Interviewer: A tryptophan sits in a loop of this site, with a short strand and a histidine-bearing loop making up much of the rest. The target is a beta/gamma crystallin 'Greek key' domain-containing protein from Otomorpha.

Its sequence is: MASNPVNKIFVYEHPDFQGVSREFTEYCPDLRDVSFNDCISSVKVIGQPWVLYEHPHCQGAQFYFEEGECRSVVWHDAISSLEQVKEDLTNPQITLYENQNYGGRSITLNCETNLCFGSFNDMISSCRVDRGAWVLYEHPNRGGRSILVRAGRKFPSIGWIDNQVSWSISDFIFP

The starting design, a 76-residue minibinder, is: MARYHVANVNGEQYAKRITEEHEKEIEEAWKDPEFRKEFKEWARENGLKDVVDEFDENPLSFALPKVLFLEKKKAQ

The two are predicted to dock like this:
Amino acid sequence: MASNPVNKIFVYEHPDFQGVSREFTEYCPDLRDVSFNDCISSVKVIGQPWVLYEHPHCQGAQFYFEEGECRSVVWHDAISSLEQVKEDLTNPQITLYENQNYGGRSITLNCETNLCFGSFNDMISSCRVDRGAWVLYEHPNRGGRSILVRAGRKFPSIGWIDNQVSWSISDFIFP
Amino acid sequence: MARYHVANVNGEQYAKRITEEHEKEIEEAWKDPEFRKEFKEWARENGLKDVVDEFDENPLSFALPKVLFLEKKKAQ
Repeated sequence: MASNPVNKIFVYEHPDFQGVSREFTEYCPDLRDVSFNDCISSVKVIGQPWVLYEHPHCQGAQFYFEEGECRSVVWHDAISSLEQVKEDLTNPQITLYENQNYGGRSITLNCETNLCFGSFNDMISSCRVDRGAWVLYEHPNRGGRSILVRAGRKFPSIGWIDNQVSWSISDFIFP
Repeated sequence: MARYHVANVNGEQYAKRITEEHEKEIEEAWKDPEFRKEFKEWARENGLKDVVDEFDENPLSFALPKVLFLEKKKAQ
């Protein structure tokens, strides 16, 4: 039996993988519980991505790291929790909705899609991830600010109430 | 610099870009002790009880839940 890939994140107190370090292979709801709150300056990711959050229990500003190394991370906010992307990324699907709370017209996607030239440009306000994980970008070609969304979670409101942004839907999280 | 924030409220995740306008509204509202009390009570009832003690770190801590609460109050 081949071993399953192990998703790991190594976090380091200083840039360039220096200083105190810690390995995570599962969800950490509060980095203060392991004395690593607001201490992360570099990271290594093995396997599927990890998502880091400003507040405990996966709240606040969201950051994600794909497989590889980041020698220097400068945070505007403390990082207080982290979780791995466990979802199978090989057969992704997302349904995007025009209005909040899954209302209005919808479109279901299975691959990276540029929404700038279709009828949904600047119109997406909620989504459901049916399978896998997706990164939604403000601008075409993976530009602008982004958010990672995942299966088994619902997003009844994505965006500011008075203002919707253009979304470029990307599946780069999966191969 | 505006970034997308995530909040887990009543078993659902919300994601919004937090703007300078949101931040100004939060900071003004957070000056009012009654707003802080009401927000904390709402938060306990809506799945955020484990983080209530963190809300006072600064006015902009947990900005998205505070925006969601402000939106709820305006709708009433």

How do they meet?

Designer: All structures and binding outcomes here are computed, not measured. The binder's first strand pairs with the target backbone at Gly60, and its second runs along the loop that leads to the tryptophan, Trp160.

Interviewer: What does Y4E+H5S do to that first strand?

Designer: It brings a predicted loss. In the starting design, binder Tyr4 lies against target Arg145, Ile147 and Trp167, and binder His5 against target Gly60 and Ala61. The variant cannot be placed reliably, so I can only infer that a carboxylate suits that largely nonpolar patch poorly.

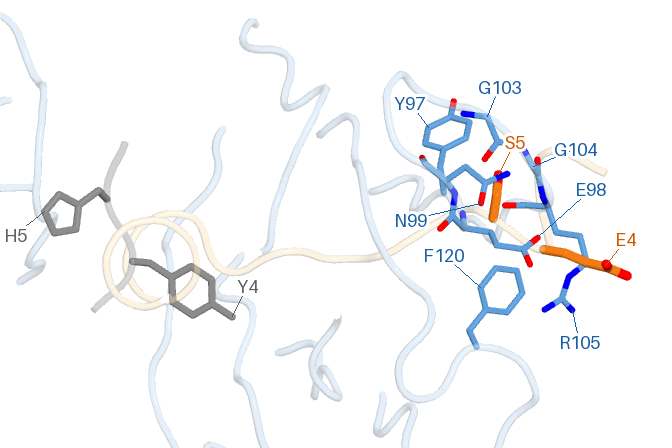
Y4E+H5S is overlaid on the earlier pose near target Tyr97, Arg105 and Phe120, with old side chains gray, new ones orange and target residues blue. In every panel, a dashed line is a polar contact in that particular model; the discussion ignores those that don't recur across predictions.

Interviewer: And H5S+A15S+K16R?

Designer: Computed binding goes up sharply, making this the incumbent, the design that later variants build on. On the second strand, Lys16 rests against target Gly159, whereas Arg16 hydrogen bonds to target Ser157. Ser15 keeps the backbone pairing but loses alanine's contact with target Ile147, and Ser5 touches only target Gly60. The new hydrogen bond may help, though the mutations share the credit.

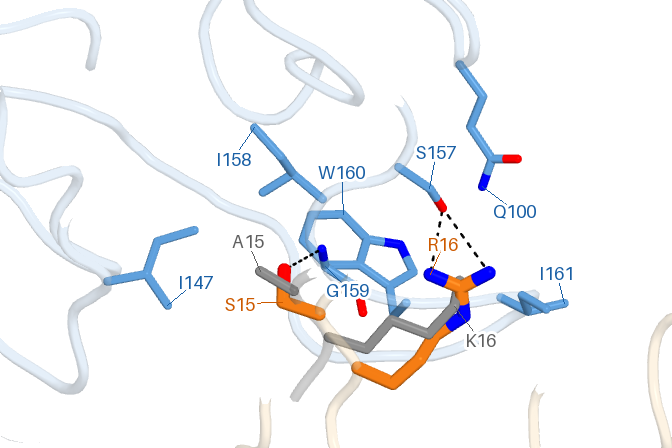
A15S+K16R is shown with target Ile147, Ser157 and Gly159.

Interviewer: How does R16Y+E57D+E71M fare?

Designer: It is predicted to be strongly deleterious, and its position on the target is uncertain. The binder's helical Glu57 and Glu71 have no lasting target contacts in the incumbent. That points toward losing Arg16's bond to target Ser157, although effects on the helices remain possible.

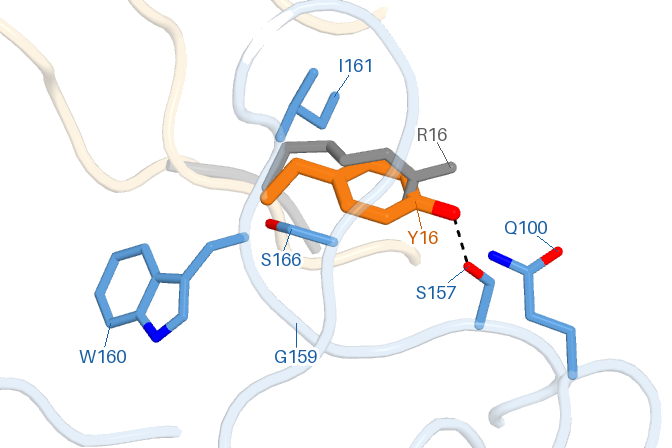
R16Y appears beside target Ser157, Gly159 and Trp160.

Interviewer: What about E12W+E54Q?

Designer: The modelled interaction gets much weaker. Binder Glu12 normally leans on target Pro156, while Glu54, in the third helix, forms a salt bridge with target Arg32. No dependable complex emerges, but neutral glutamine cannot preserve that charge pair, and tryptophan may be too bulky.

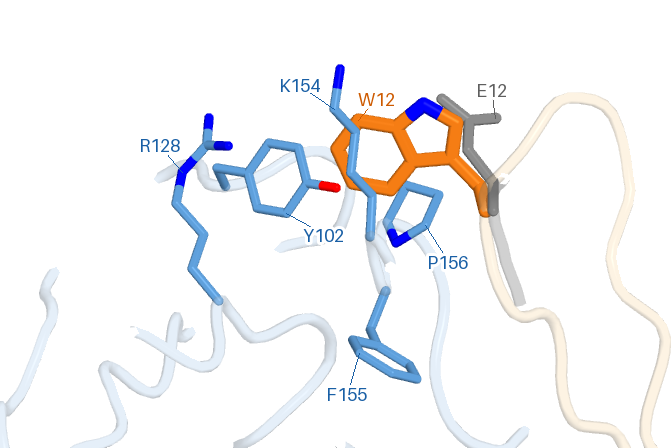
E12W is superimposed on the earlier pose, with target Lys154, Phe155 and Pro156.

Interviewer: Y4I+R17I changes both strands. What follows?

Designer: A predicted gain, and a new incumbent. Tyr4 at this stage contacts only target Arg145, while Ile4 also reaches Ser146, Ile147 and Trp160. Binder Arg17 has a salt bridge to target Glu138 but sits near the positive Arg145; Ile17 gives up that bridge and nestles against Arg145 and Trp160. Nonpolar packing and relief from repulsion plausibly outweigh the lost bridge.

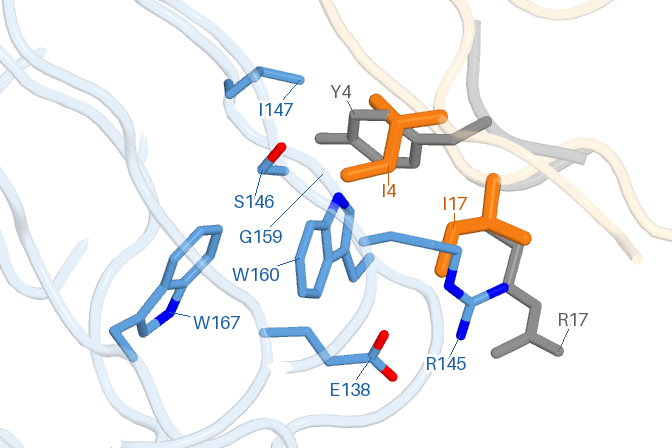
Y4I+R17I is drawn with target Glu138, Arg145, Ile147 and Trp160.

Interviewer: Where does S5E+Q13F+I17R lead?

Designer: To a large predicted loss. Phe13 contacts target Cys58, Arg153 and Phe155 but cannot make glutamine's hydrogen bond to the Leu148 backbone. Arg17 trades its packing for the old salt bridge, and Glu5 approaches the target's own Glu54, a like charge. Binder Ile4 and Asn8 also lose contacts, so the damage may be spread across both strands.

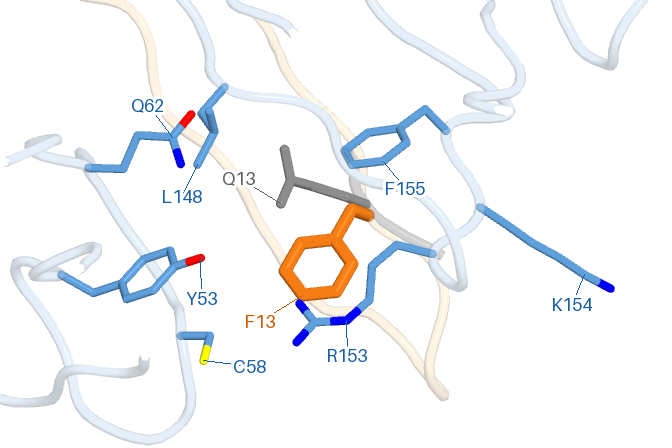
Q13F is shown among target Cys58, Leu148, Arg153 and Phe155.

Interviewer: What happens with I4V+E54D?

Designer: This pair is expected to enhance affinity and is carried forward. Val4 lets go of target Ser146 but still meets Arg145, Ile147 and Trp160. Asp54 keeps the salt bridge to target Arg32 and, unlike the longer glutamate, is not close to target Asp30. Less repulsion is a reasonable explanation, though valine may contribute too.

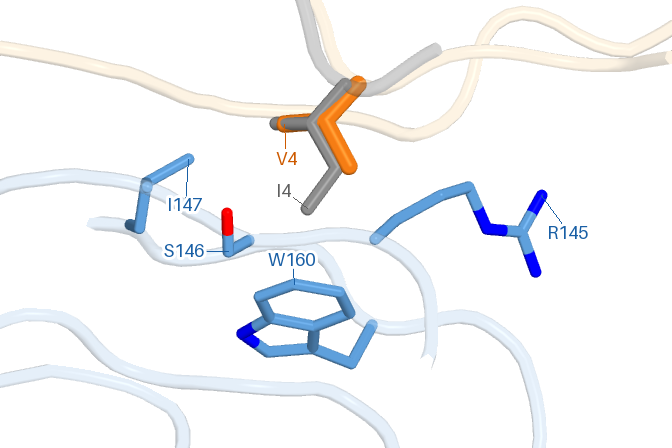
I4V appears with target Arg145, Ser146, Ile147 and Trp160.

Interviewer: And N8E+S15V+F62Y?

Designer: Computed binding falls steeply. Binder Asn8 hydrogen bonds to target Arg153 and the Cys58 backbone, and Glu8 does neither. Binder Gly11 and Gln13 also lose bonds to the target backbone. Ser15 by now touches target Ile147, and Val15 adds Ile158 and Trp160, while Tyr62 keeps phenylalanine's contacts. Extra packing apparently cannot make up for the disrupted hydrogen bonds.

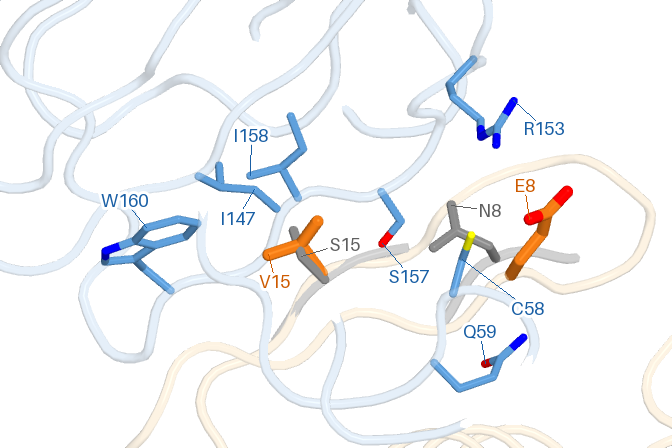
N8E+S15V is drawn with target Cys58, Ile147, Arg153 and Trp160.

Interviewer: What comes of R3K+S61K, both in binder loops?

Designer: It is predicted to be neutral, so the incumbent stays. Position 3 only grazes the target with either side chain. Lys61 meets target His55 more fully than serine does, but brings positive charge near target Arg32, and those effects may cancel.

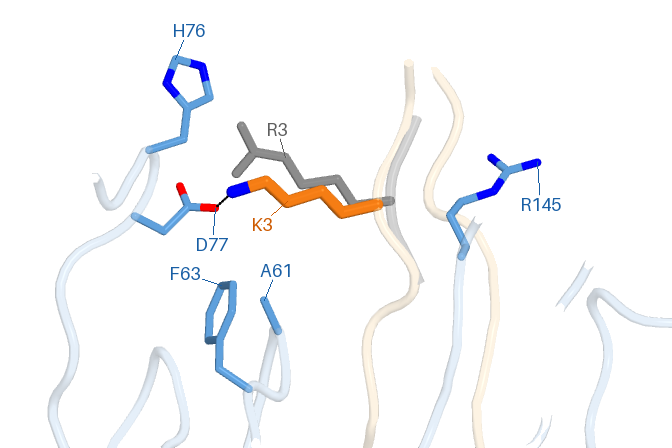
R3K is shown near target Ala61, Phe63 and Arg145.

Interviewer: How about Q13E+D54S+F62E?

Designer: It is expected to reduce affinity greatly, and gives no trustworthy bound arrangement. In the incumbent, Gln13 hydrogen bonds to target Gln62 and the Leu148 backbone, Asp54 pairs with target Arg32, and Phe62 lies against target His55 and Gln59. A hydrogen-bond donor, a salt bridge and a ring disappear together, so their costs cannot be separated.

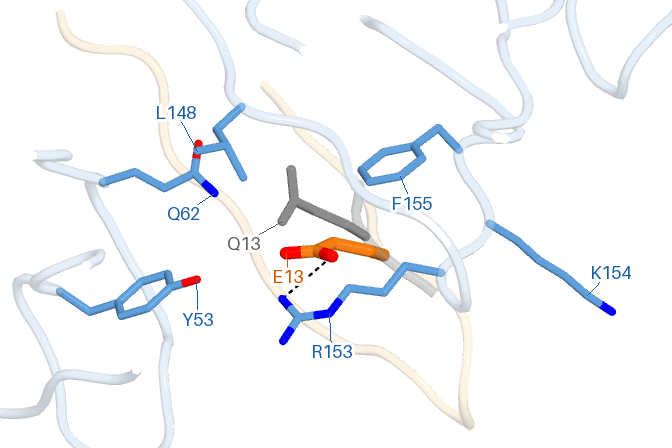
Q13E appears among target Gln62, Leu148, Lys154 and Phe155.

Interviewer: What is the prediction for A7S+F62L?

Designer: A large loss in computed binding. Ser7 gains a hydrogen bond to target Gln59, which alanine only brushes. Leu62, however, has no steady hold on the target, losing both phenylalanine's packing and its backbone hydrogen bond to target His55. A flat aromatic ring may be what seats this binder loop.

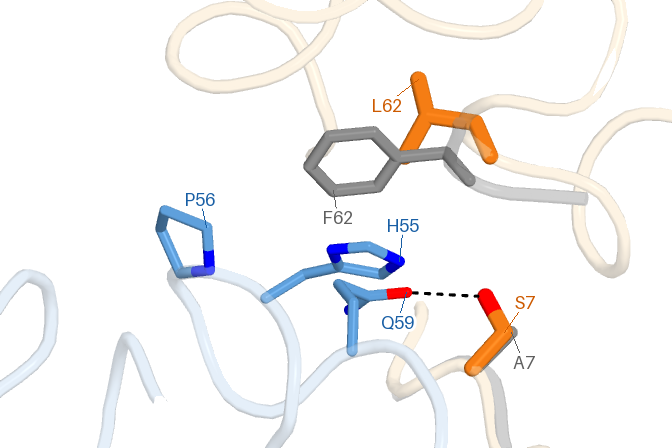
A7S+F62L is drawn beside target His55, Pro56 and Gln59.

Interviewer: And for Y14N+T19F?

Designer: The modelled interaction weakens considerably, leaving no reliable structure to inspect. Binder Tyr14 covers target Pro156 and Ser157, whereas Thr19 hardly reaches target Ile161. Aromatic rings stack well on proline, so removing the tyrosine is a plausible cause, though the larger Phe19 could also interfere.

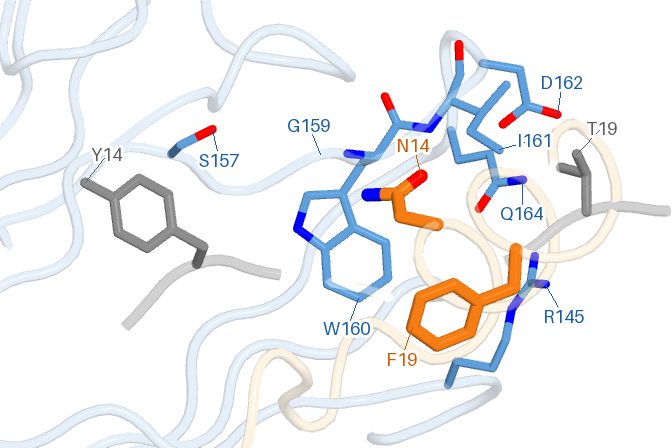
Y14N+T19F is laid over the earlier pose, with target Ser157, Trp160 and Ile161.

Interviewer: What does A2Q+F62R do?

Designer: It is predicted to be highly deleterious. Gln2 preserves alanine's backbone bond to target Arg145. Arg62 still touches and hydrogen bonds to target His55, but loses Gln59 and puts its charge near Arg32. I suspect position 62, since the contacts change more there.

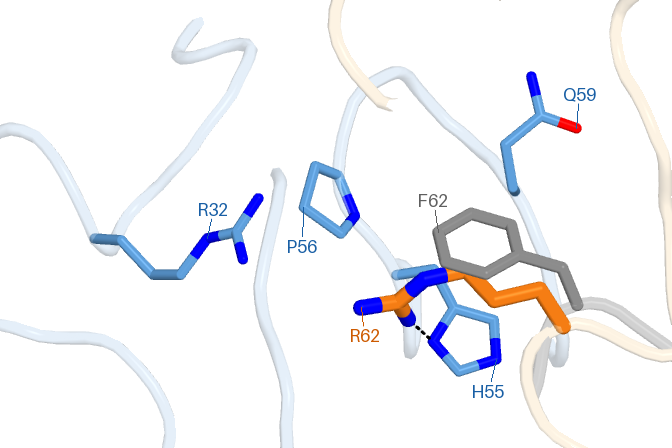
F62R is shown with target Arg32, His55 and Gln59.

Interviewer: How does Y14R+I17A+V51D compare with the incumbent?

Designer: Computed binding drops a long way. The mutations remove Tyr14's ring from target Pro156, shorten Ile17 beside target Arg145 and Trp160, and put a charge where binder Val51 meets target Pro56 and His57. Lost nonpolar contact is a likely reason, but the variant's placement is too uncertain to confirm it.

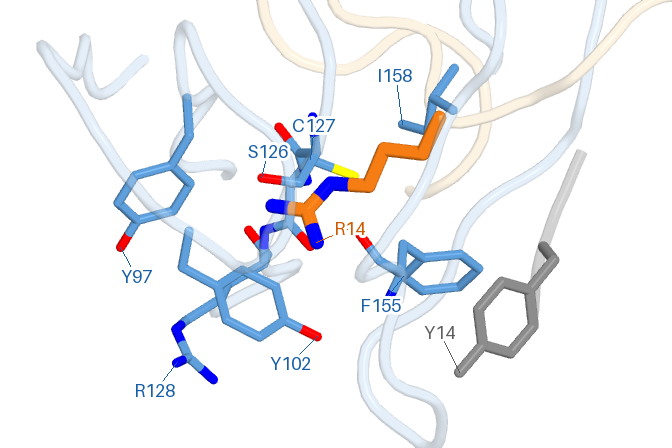
Y14R is overlaid on the earlier pose near target Tyr102, Arg128, Phe155 and Ile158.

Interviewer: What about S15N+I17D+D54L?

Designer: That is a large predicted loss. Asn15 bonds to the backbone of target Gly159, but serine's backbone-to-backbone pairing with Ser157 and Gly159 is gone. Asp17 gains a salt bridge to target Arg145 while leaving Trp160, and Leu54 touches target Arg32 and Pro56 without any charge pairing. The new bridge seems a poor exchange for all that.

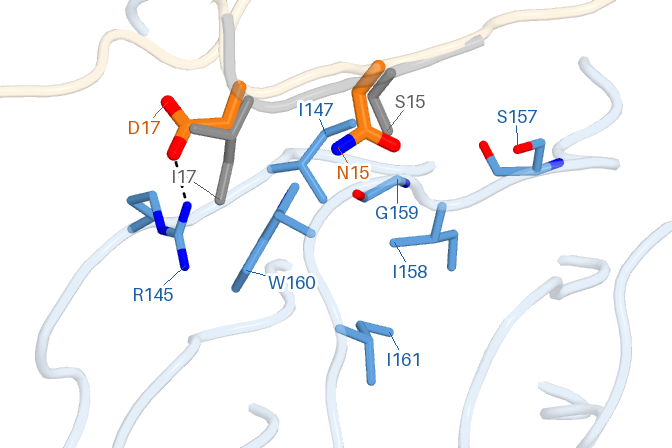
S15N+I17D appears with target Arg145, Ser157, Gly159 and Trp160.

Interviewer: And A2V+I17A+L48I?

Designer: It is expected to reduce affinity markedly. Val2 rests against target Arg145 and Ile161 but lacks the backbone bond to Arg145. Ala17 gains backbone pairing with target Gly159 and contact with Ile161, yet loses Arg145 and Trp160. Binder position 48 only skims target Gln59 either way. A looser hold around Arg145 and Trp160 may be responsible.

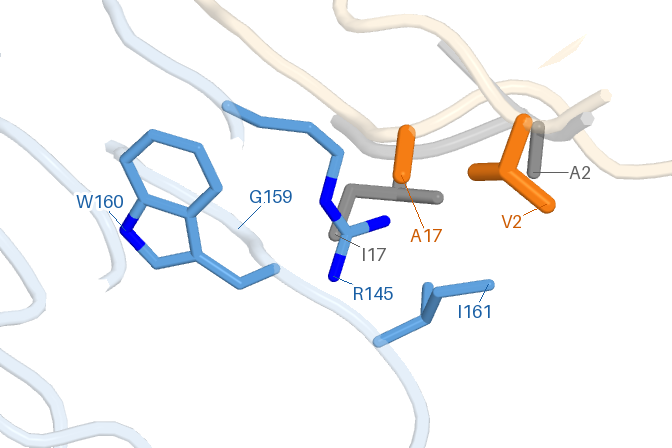
A2V+I17A is drawn with target Arg145, Gly159, Trp160 and Ile161.

Interviewer: Which design comes out best overall?

Designer: The incumbent carrying Y4V+H5S+A15S+K16R+R17I+E54D. Its predicted binding is far stronger than the starting design's, and its interface is modelled with confidence.

Its sequence is: MARVSVANVNGEQYSRIITEEHEKEIEEAWKDPEFRKEFKEWARENGLKDVVDDFDENPLSFALPKVLFLEKKKAQ

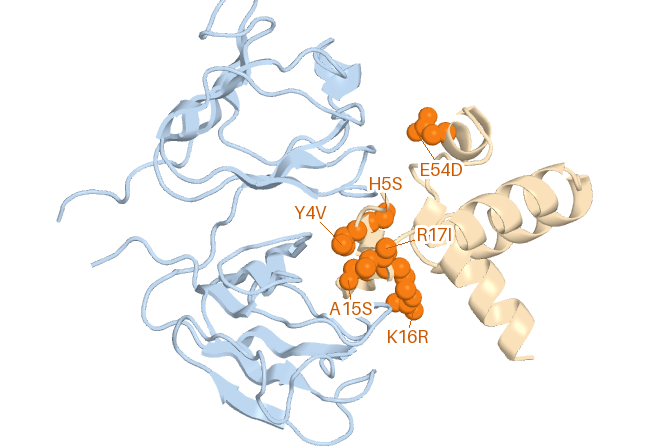
The whole final complex shows the target in pale blue and the binder in pale orange, with side chains that differ from the start as orange spheres.

Interviewer: So what does this target want from a binder?

Designer: The predictions favor strands that pair with the target backbone at Gly60, Lys154, Ser157 and Gly159. Side-chain preferences are inferences, because the mutations come in groups. Branched nonpolar residues at binder positions 4 and 17 suit the surface around target Arg145 and Trp160. The amides of binder Asn8 and Gln13 supply hydrogen bonds, while a small Ser15 preserves strand pairing and Arg16 reaches target Ser157. Binder Tyr14 and Phe62 offer rings to target Pro156 and His55 respectively, and a short acid at binder position 54 pairs with target Arg32.

The predictions disfavor removing those rings, turning those amides into acids, shrinking or charging position 17, and giving up backbone hydrogen bonds for extra packing. Like charges close to target Asp30, Arg32 or Arg145 also look best avoided.